The DUF2795 domain-containing protein from Mycobacterium poses a problem of mixed charge. Its helices display acids and arginines side by side, with a small nonpolar loop nearby and an aspartate-rich tail beyond. An antibody Fv has to accommodate them all.

Target: MIASTTEGRLRRCLKGLRFPANREDLVAAAIDNGCDQGTVDALRDMAPVTYVNLRQVLASITIVDTPAGDASVLSRDDGDADDTVN

Starting design: VH: EVQLVESGGGLVQPGGSLRLSCAASGFTFSKHSMNWVRQAPGKGLEWVSYINPNGVVKYYADSVKGRFTISRDNAKNSLYLQMNSLRAEDTAVYYCARRRRYGVGDYGYSVFVYWGQGTLVTVSS VL: DIVMTQSPLSLPVTPGEPASISCRSSQSVVLRNGNNLLDWYLQKPGQSPQLLIYLASNRASGVPDRFSGSGSGTDFTLKISRVEAEDVGVYYCMQDYNMYTFGQGTRLEIK

A model of the two together, with the target as the first chain:
Amino acid sequence: MIASTTEGRLRRCLKGLRFPANREDLVAAAIDNGCDQGTVDALRDMAPVTYVNLRQVLASITIVDTPAGDASVLSRDDGDADDTVN
Amino acid sequence: EVQLVESGGGLVQPGGSLRLSCAASGFTFSKHSMNWVRQAPGKGLEWVSYINPNGVVKYYADSVKGRFTISRDNAKNSLYLQMNSLRAEDTAVYYCARRRRYGVGDYGYSVFVYWGQGTLVTVSS
Amino acid sequence: DIVMTQSPLSLPVTPGEPASISCRSSQSVVLRNGNNLLDWYLQKPGQSPQLLIYLASNRASGVPDRFSGSGSGTDFTLKISRVEAEDVGVYYCMQDYNMYTFGQGTRLEIK
Repeated sequence: MIASTTEGRLRRCLKGLRFPANREDLVAAAIDNGCDQGTVDALRDMAPVTYVNLRQVLASITIVDTPAGDASVLSRDDGDADDTVN
Repeated sequence: EVQLVESGGGLVQPGGSLRLSCAASGFTFSKHSMNWVRQAPGKGLEWVSYINPNGVVKYYADSVKGRFTISRDNAKNSLYLQMNSLRAEDTAVYYCARRRRYGVGDYGYSVFVYWGQGTLVTVSS
Repeated sequence: DIVMTQSPLSLPVTPGEPASISCRSSQSVVLRNGNNLLDWYLQKPGQSPQLLIYLASNRASGVPDRFSGSGSGTDFTLKISRVEAEDVGVYYCMQDYNMYTFGQGTRLEIK
């Protein structure tokens, strides 16, 4: 039951956004709506294409809501900062 | 240390096929989107294709749509580009590339930082 | 598609002198927060591209401070305050506001 939240979370994060929208419009909307950092980071990591609706965004984002919990490449604990030397 | 190594380039006739590979190491491959970028001899860079971390979402430049297929095998830390119906204008060095995140204030921005050495594809009669 | 146009395409310079490379986009690449989605790369002879500047004006890790980027919207400039021999190569601007597109490149050569 809790797992229904990925679409719901994105819908809340992107409230007020009009499609078509590019990646950065999605990121800006999520930040403006106070969305969690994990979702914002996942939006930033999408391809810089124009998205025509929420369903396309859902297909493009890699946040996993339900199984295994920690399968996302976009986890803050294992982000790019671990791969780089300042 | 992040390393990307392309292979599978070669000489092929127009209409032929090739499969490029990119072996990744030094990072958690399955957590990162990957890209192919090409460079025709004496010409500039052209983005070719994108694949997201789990391999479900793919995008292509218009010049290759319907002919090229990007894929990945996360168990093998490998990125692939299947190139079909090759044309002379596909002649290029093909790079696999990964983005790295930088910050500017609270804004995180991913840019191409990691590139392989490239593999040459020549399409010629 | 957003077309990126660089000038000049060939840039011979004397060591120690400044160099300036222009990049113009066919559409604005500035976000409402002021960030410009415009990056600069250098490809040295026989090498893969390397990042120089991201978001129009920020130097990537390890890039000398003689490199600077400026501009906003559609007009961007990369400057090298004093060109060194190691700066030889082809310079590309790239936008990722919509898709990824590169400029055609500026070949910097030492005279």

All structures and binding effects here are computed, not measured. Residues are numbered sequentially along each chain, without an antibody numbering scheme. Each step modifies the best design so far, the incumbent, and is compared with it.

## Step 1

What's the likely effect of heavy R100K/G108P with light R32S? Heavy R100 has no steady contact, heavy G108 makes a backbone hydrogen bond with target R44, and light R32 forms a salt bridge with target D32.

Prediction: Likely a large loss in binding, with no reliable pose. Serine cannot keep the salt bridge, and proline constrains the backbone, so either could be responsible.

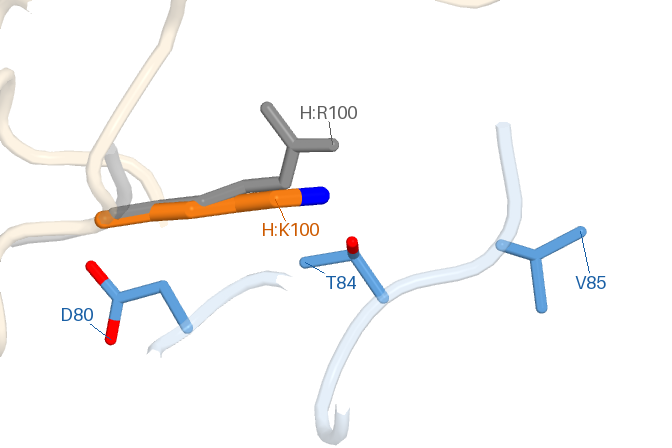
Heavy R100K near target D80, T84 and V85, overlaid on the earlier pose, with the old side chain gray, the new orange and target residues blue. Throughout, dashed lines are the polar contacts of just the one model drawn; the text counts only contacts that most of the models share.

## Step 2

After heavy Y114H and light D96R, how well does the antibody bind? Heavy Y114 grazes target D83. Light D96 makes a salt bridge and backbone hydrogen bond with target R23 and rests against P48.

Prediction: Probably less well, and its placement becomes uncertain. An arginine facing target R23 plausibly turns attraction into repulsion.

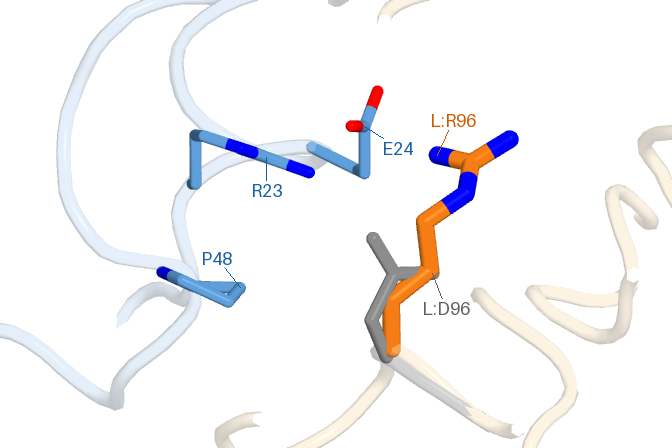
Light D96R with target R23, E24 and P48.

## Step 3

Is heavy V57W with light R32F expected to enhance or reduce affinity? Heavy V57 lies against target S60, and light R32 pairs with target D32.

Prediction: Expected to reduce it sharply. No convincing pose emerges. Phenylalanine forfeits the charge pair, and tryptophan may crowd the target helix.

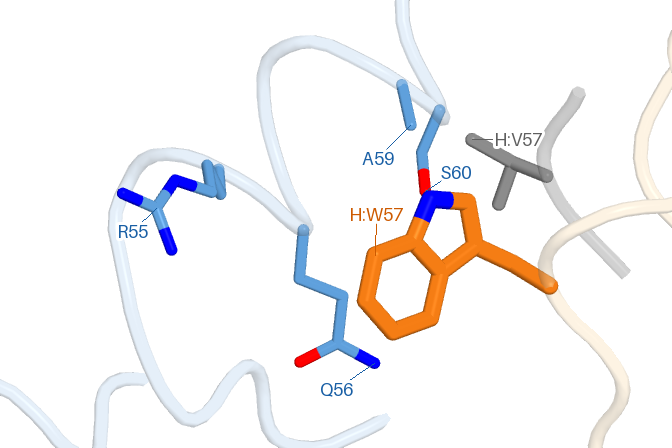
Heavy V57W with target R55, Q56, A59 and S60.

## Step 4

Should we worry about light D96Y/N98W? Light D96 pairs with target R23, while light N98 brushes target P48, V49 and T50.

Prediction: Yes, binding is predicted to worsen greatly, leaving no dependable pose. The acid facing target R23 is gone, and two large rings may not fit beside the loop.

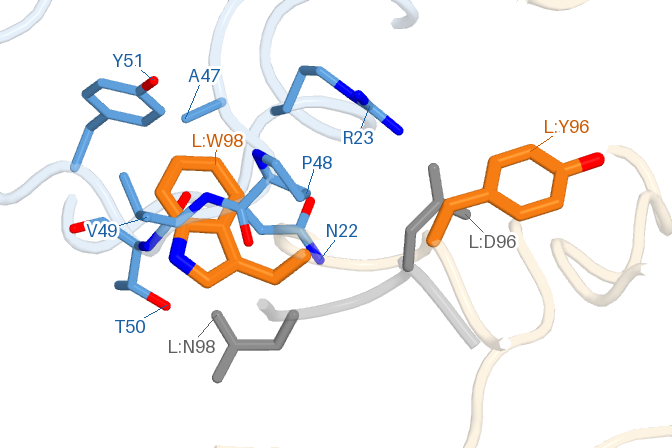
Light D96Y/N98W overlaid on the earlier pose, near target R23 and P48 to Y51.

## Step 5

Does light S61A/Y100K weaken binding? Light S61 has no regular partner, and light Y100 sits against target P48.

Prediction: Yes, severely, and the pose is unresolved. Aromatic rings pack well on proline, so lysine is the likelier culprit.

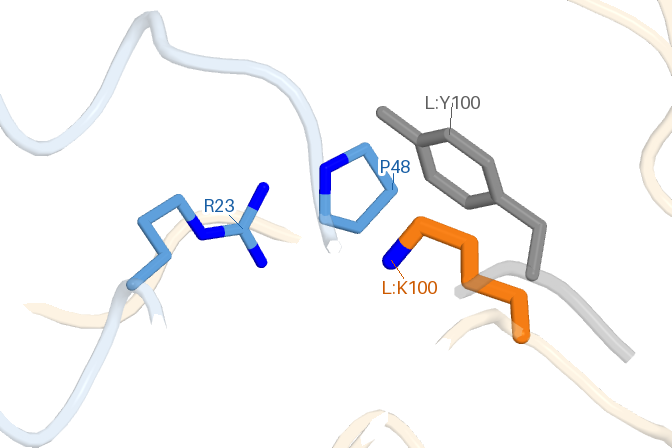
Light Y100K with target R23 and P48.

## Step 6

What's the likely effect of heavy T28D/S30N? Neither original residue touches the target consistently.

Prediction: Likely no real change, so the incumbent stays. The replacements also find no steady partner, which may explain the tolerance.

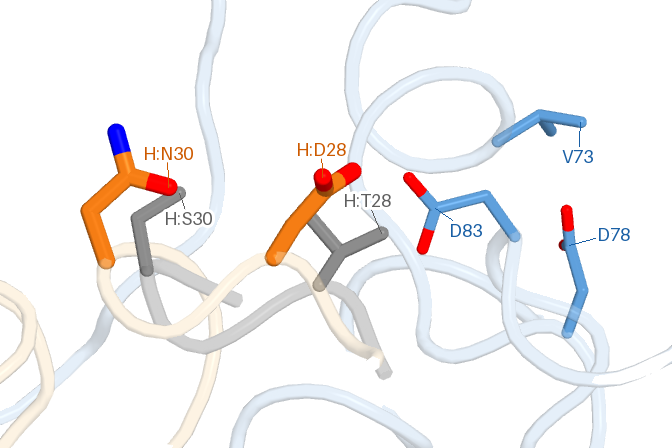
Heavy T28D/S30N with target V73, D78 and D83.

## Step 7

How well does the antibody bind after heavy Y114D and light R32I? Heavy Y114 skims target D83, and light R32 bridges to target D32.

Prediction: Probably far less well, with no trustworthy pose. Aspartate may repel the acidic tail. Every replacement of light R32 has accompanied a large loss, suggesting its charge matters, though none is tested alone.

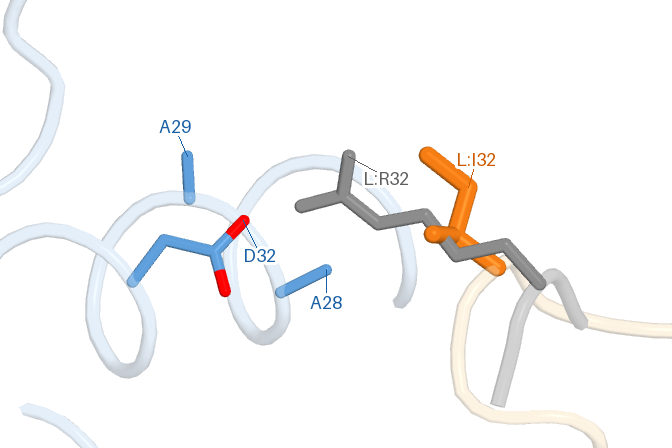
Light R32I overlaid on the earlier pose, near target A28, A29 and D32.

## Step 8

Is heavy G108K with light Y97H expected to enhance or reduce affinity? Heavy G108 hydrogen-bonds through its backbone to target R44, and light Y97 lightly touches target N22 and P48.

Prediction: Expected to do neither, and the incumbent stands. In a shifted pose, the lysine meets target D41 and the histidine target E24. These contacts may merely offset losing that backbone bond and heavy P53's contact with target T62.

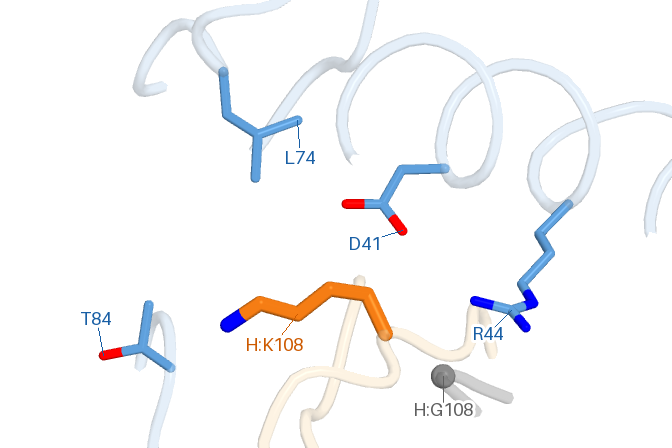
Heavy G108K with target D41, R44, L74 and T84.

## Step 9

Should we worry about heavy R98Y with light M99T? Heavy R98 forms a salt bridge with target D80. Light M99 touches target V49 and shares a backbone hydrogen bond with P48.

Prediction: No, binding should improve, and both substitutions carry forward. Threonine keeps the backbone bond, while tyrosine finds no steady partner. The pose shifts, adding hydrogen bonds from heavy N52 to target T62 and heavy R99 to the target R44 backbone. These may help, but the substituted residues' own contacts do not explain the gain.

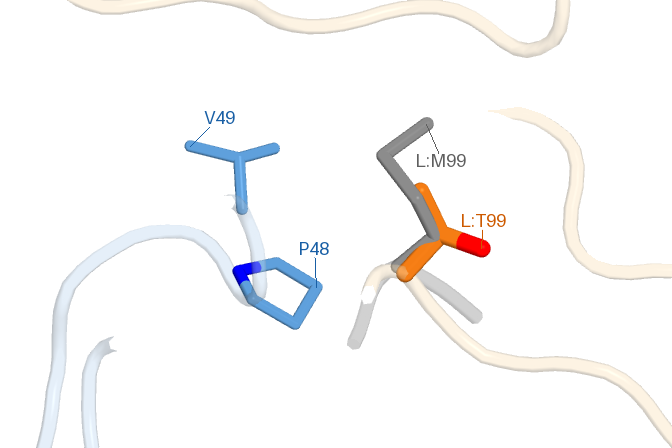
Light M99T with target P48 and V49.

## Step 10

Does heavy G108A/S110Y weaken binding? Both original residues meet target R44, the glycine by a backbone hydrogen bond and the serine by packing.

Prediction: No, it is expected to strengthen it, making this the incumbent. The pose moves, and heavy S33 loses its bonds to target D45. However, alanine packs on target D41 and bonds to it through the backbone, while tyrosine covers target R44 and D45. Together they probably fit this helix more closely.

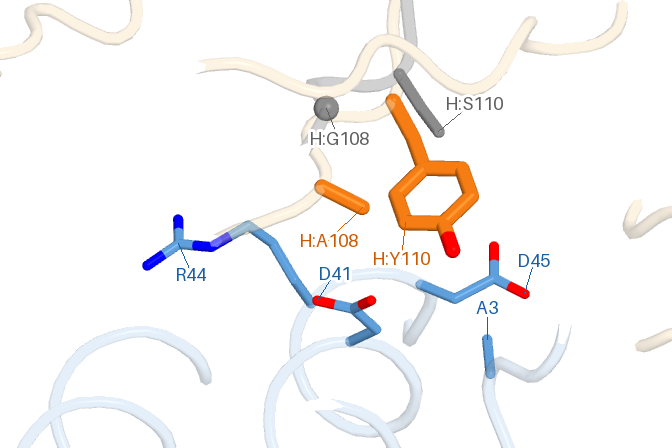
Heavy G108A/S110Y with target D41, R44 and D45, the old binder overlaid on the new pose.

## Step 11

What's the likely effect of heavy Y59P/Y110G? Heavy Y59 lies on target A47 and V49 and hydrogen-bonds to Q56 and S60. Heavy Y110 covers target R44 and D45.

Prediction: Likely a large loss. The antibody shifts, proline retains only target V49, and glycine holds nothing steadily. Heavy R99 also loses its grip on target D45. Removing both rings probably strips away too much contact surface.

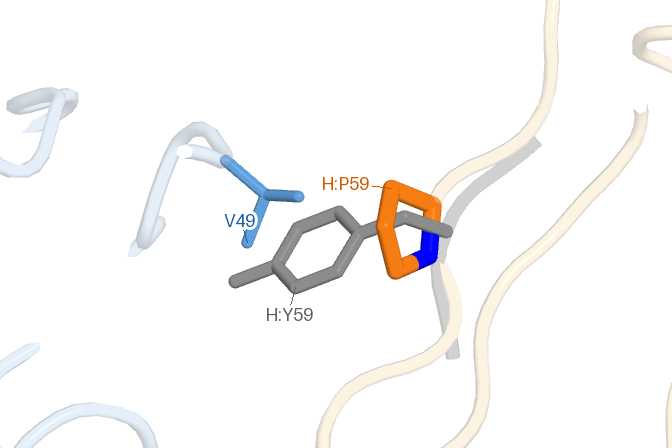
Heavy Y59P with target V49, the old binder overlaid on the new pose.

## Step 12

After heavy Y107E and light Y97K, how well does the antibody bind? Heavy Y107 rests on target I31 and V40, and light Y97 now lies against target E24.

Prediction: Probably much less well. In the altered pose, glutamate has no steady partner and lysine only grazes target N22 and P48. A charged side chain is presumably a poor match for the nonpolar I31 and V40 patch.

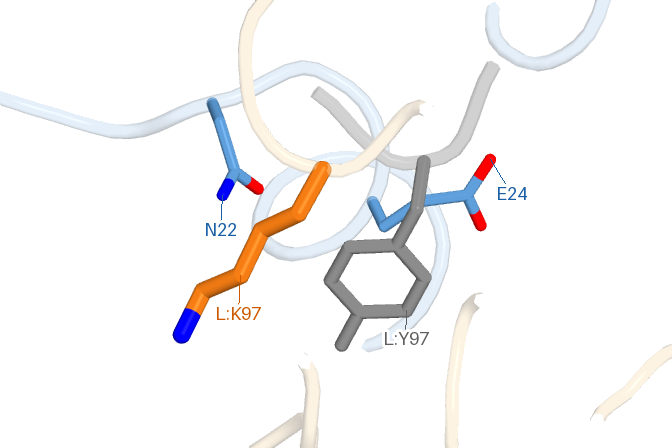
Light Y97K with target N22 and E24.

## Step 13

Is heavy V57Q/D106S/Y109E expected to enhance or reduce affinity? Heavy V57 touches target A59 and S60, heavy D106 bonds through its backbone to target Q37, and heavy Y109 packs on target R44.

Prediction: Expected to reduce it greatly, with no clear pose. Lost packing may contribute, since glutamate could pair with arginine but lacks tyrosine's broad face. The three effects cannot be separated.

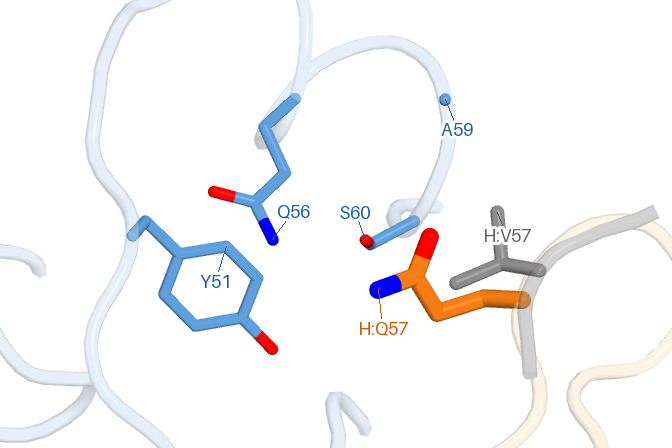
Heavy V57Q with target Y51, Q56, A59 and S60.

## Step 14

Should we worry about heavy Y50F with light Y100F? These tyrosines rest on target A47 and P48, respectively.

Prediction: Yes, predicted binding falls steeply. Both rings keep their partners, but the pose shifts, separating heavy Y59 from target S60 and heavy Y107 from target V40. The local contacts do not explain why losing two hydroxyls costs so much.

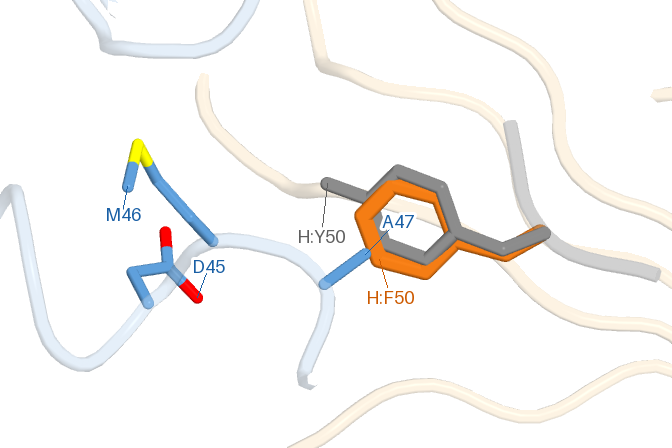
Heavy Y50F with target D45, M46 and A47.

## Step 15

Does heavy R99W/A108H weaken binding? Heavy R99 holds target D45 by a salt bridge and a bond to its backbone, despite the like charge of nearby target R23. Heavy A108 sits against target D41.

Prediction: Yes, by a wide margin. As the pose shifts, histidine hydrogen-bonds to target Q37, D41 and R44, but tryptophan only brushes target R23, D45 and P48. Losing the D45 anchor probably outweighs the new bonds.

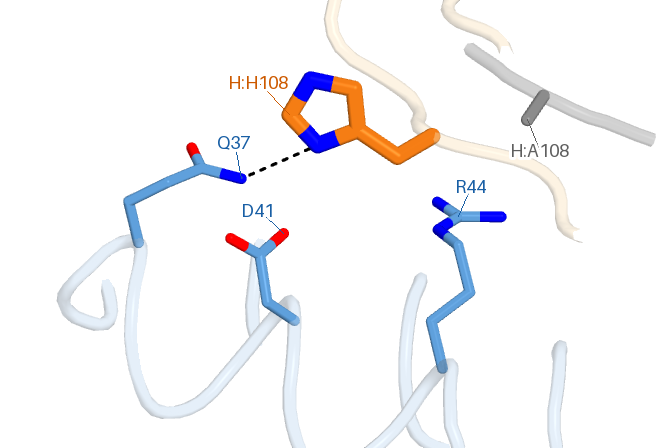
Heavy A108H with target Q37, D41 and R44.

## Step 16

What's the likely effect of heavy Y98R/G103I? Neither current residue has a lasting target contact.

Prediction: Likely a gain, and both substitutions are kept. In a shifted pose, the restored arginine bridges to target D77 and D80, while isoleucine skims target D82 to V85. Heavy Y114 also hydrogen-bonds to target D80. Charge pairing with the tail plausibly helps, although step 9 improved while removing this same arginine.

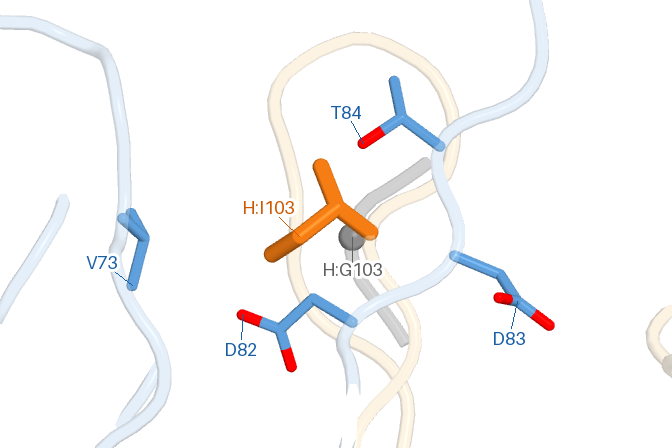
Heavy G103I with target V73, D82, D83 and T84, the old binder overlaid on the new pose.

## Step 17

How well does the antibody bind after heavy H32F/Y50S and light T99Y? Heavy H32 packs on and hydrogen-bonds to target D77, heavy Y50 touches target A47, and light T99 shares a backbone bond with target P48.

Prediction: Probably better, and all three enter the incumbent. Phenylalanine lies against target R76, while serine has no steady contact. The new tyrosine keeps the backbone bond, packs on target V49 and hydrogen-bonds to the T50 backbone. Heavy Y59 also reaches target Y51. Broader aromatic coverage may more than repay the lost contacts.

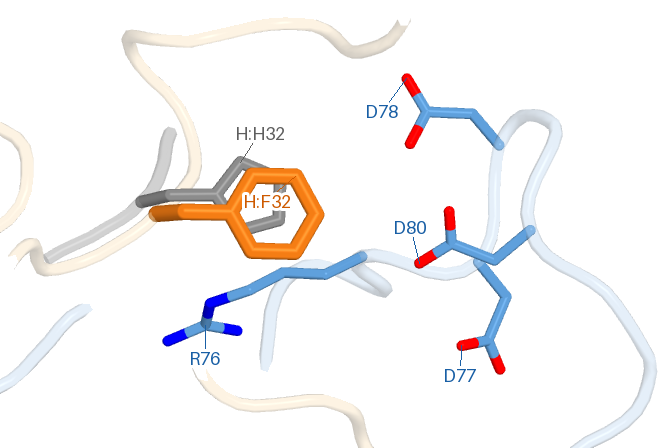
Heavy H32F with target R76, D77, D78 and D80.

## Step 18

Is heavy R101H/Y110F expected to enhance or reduce affinity? Heavy R101 loosely borders target D41, S75, D77 and D83, and heavy Y110 covers target R44 and D45.

Prediction: Expected to reduce it sharply, with no credible pose. The arginine may attract the surrounding acids even without close contact, or the tyrosine hydroxyl may suit its polar neighbours.

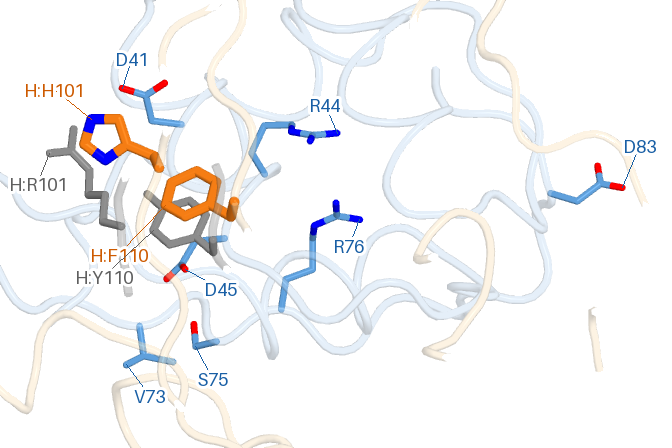
Heavy R101H/Y110F with target D41, R44, D45, S75, R76 and D83.

## What the target wants

The best design comes from step 17 and carries heavy H32F/Y50S/G103I/G108A/S110Y and light M99Y. Its modelled interface is confident, and its predicted binding is far better than the starting design's.

Final design: VH: EVQLVESGGGLVQPGGSLRLSCAASGFTFSKFSMNWVRQAPGKGLEWVSSINPNGVVKYYADSVKGRFTISRDNAKNSLYLQMNSLRAEDTAVYYCARRRRYIVGDYAYYVFVYWGQGTLVTVSS VL: DIVMTQSPLSLPVTPGEPASISCRSSQSVVLRNGNNLLDWYLQKPGQSPQLLIYLASNRASGVPDRFSGSGSGTDFTLKISRVEAEDVGVYYCMQDYNYYTFGQGTRLEIK

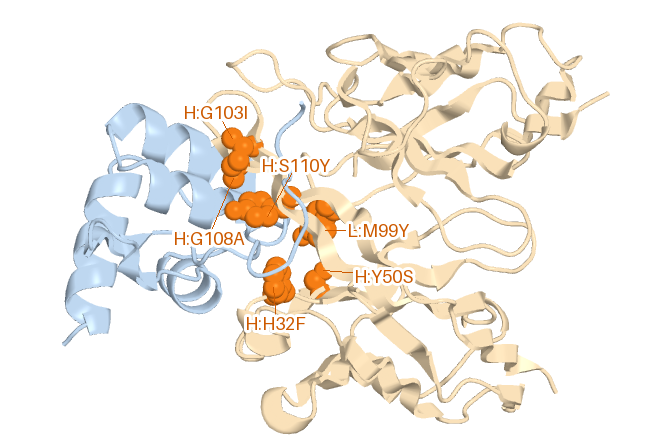
The final complex, with the target pale blue, the binder pale orange and side chains that differ from the start as orange spheres.

Because substitutions come in groups, individual preferences remain inferences. The predictions favor complementary charges: light D96 facing target R23, light R32 facing target D32, heavy R99 facing target D45, and heavy R98 facing the acidic tail.

They also favor tyrosines across the surface. Heavy Y59 and light Y99 and Y100 cover the target loop from A47 to Y51. Heavy Y107 covers target I31 and V40, heavy Y109 and Y110 lie on target R44, and light Y97 meets target E24. Compact nonpolar residues suit heavy 57, beside target A59 and S60, and heavy 108, beside target D41, although lysine appears tolerated at the latter.

The predictions argue against breaking the salt bridges to target R23, D32 and D45, putting proline at heavy 59 or 108, or trading the packing tyrosines for charged or tiny residues. Heavy Y50 is the exception, giving way to serine in the best design. Even swapping tyrosine for phenylalanine calls for caution, since both steps that include it bring large predicted losses.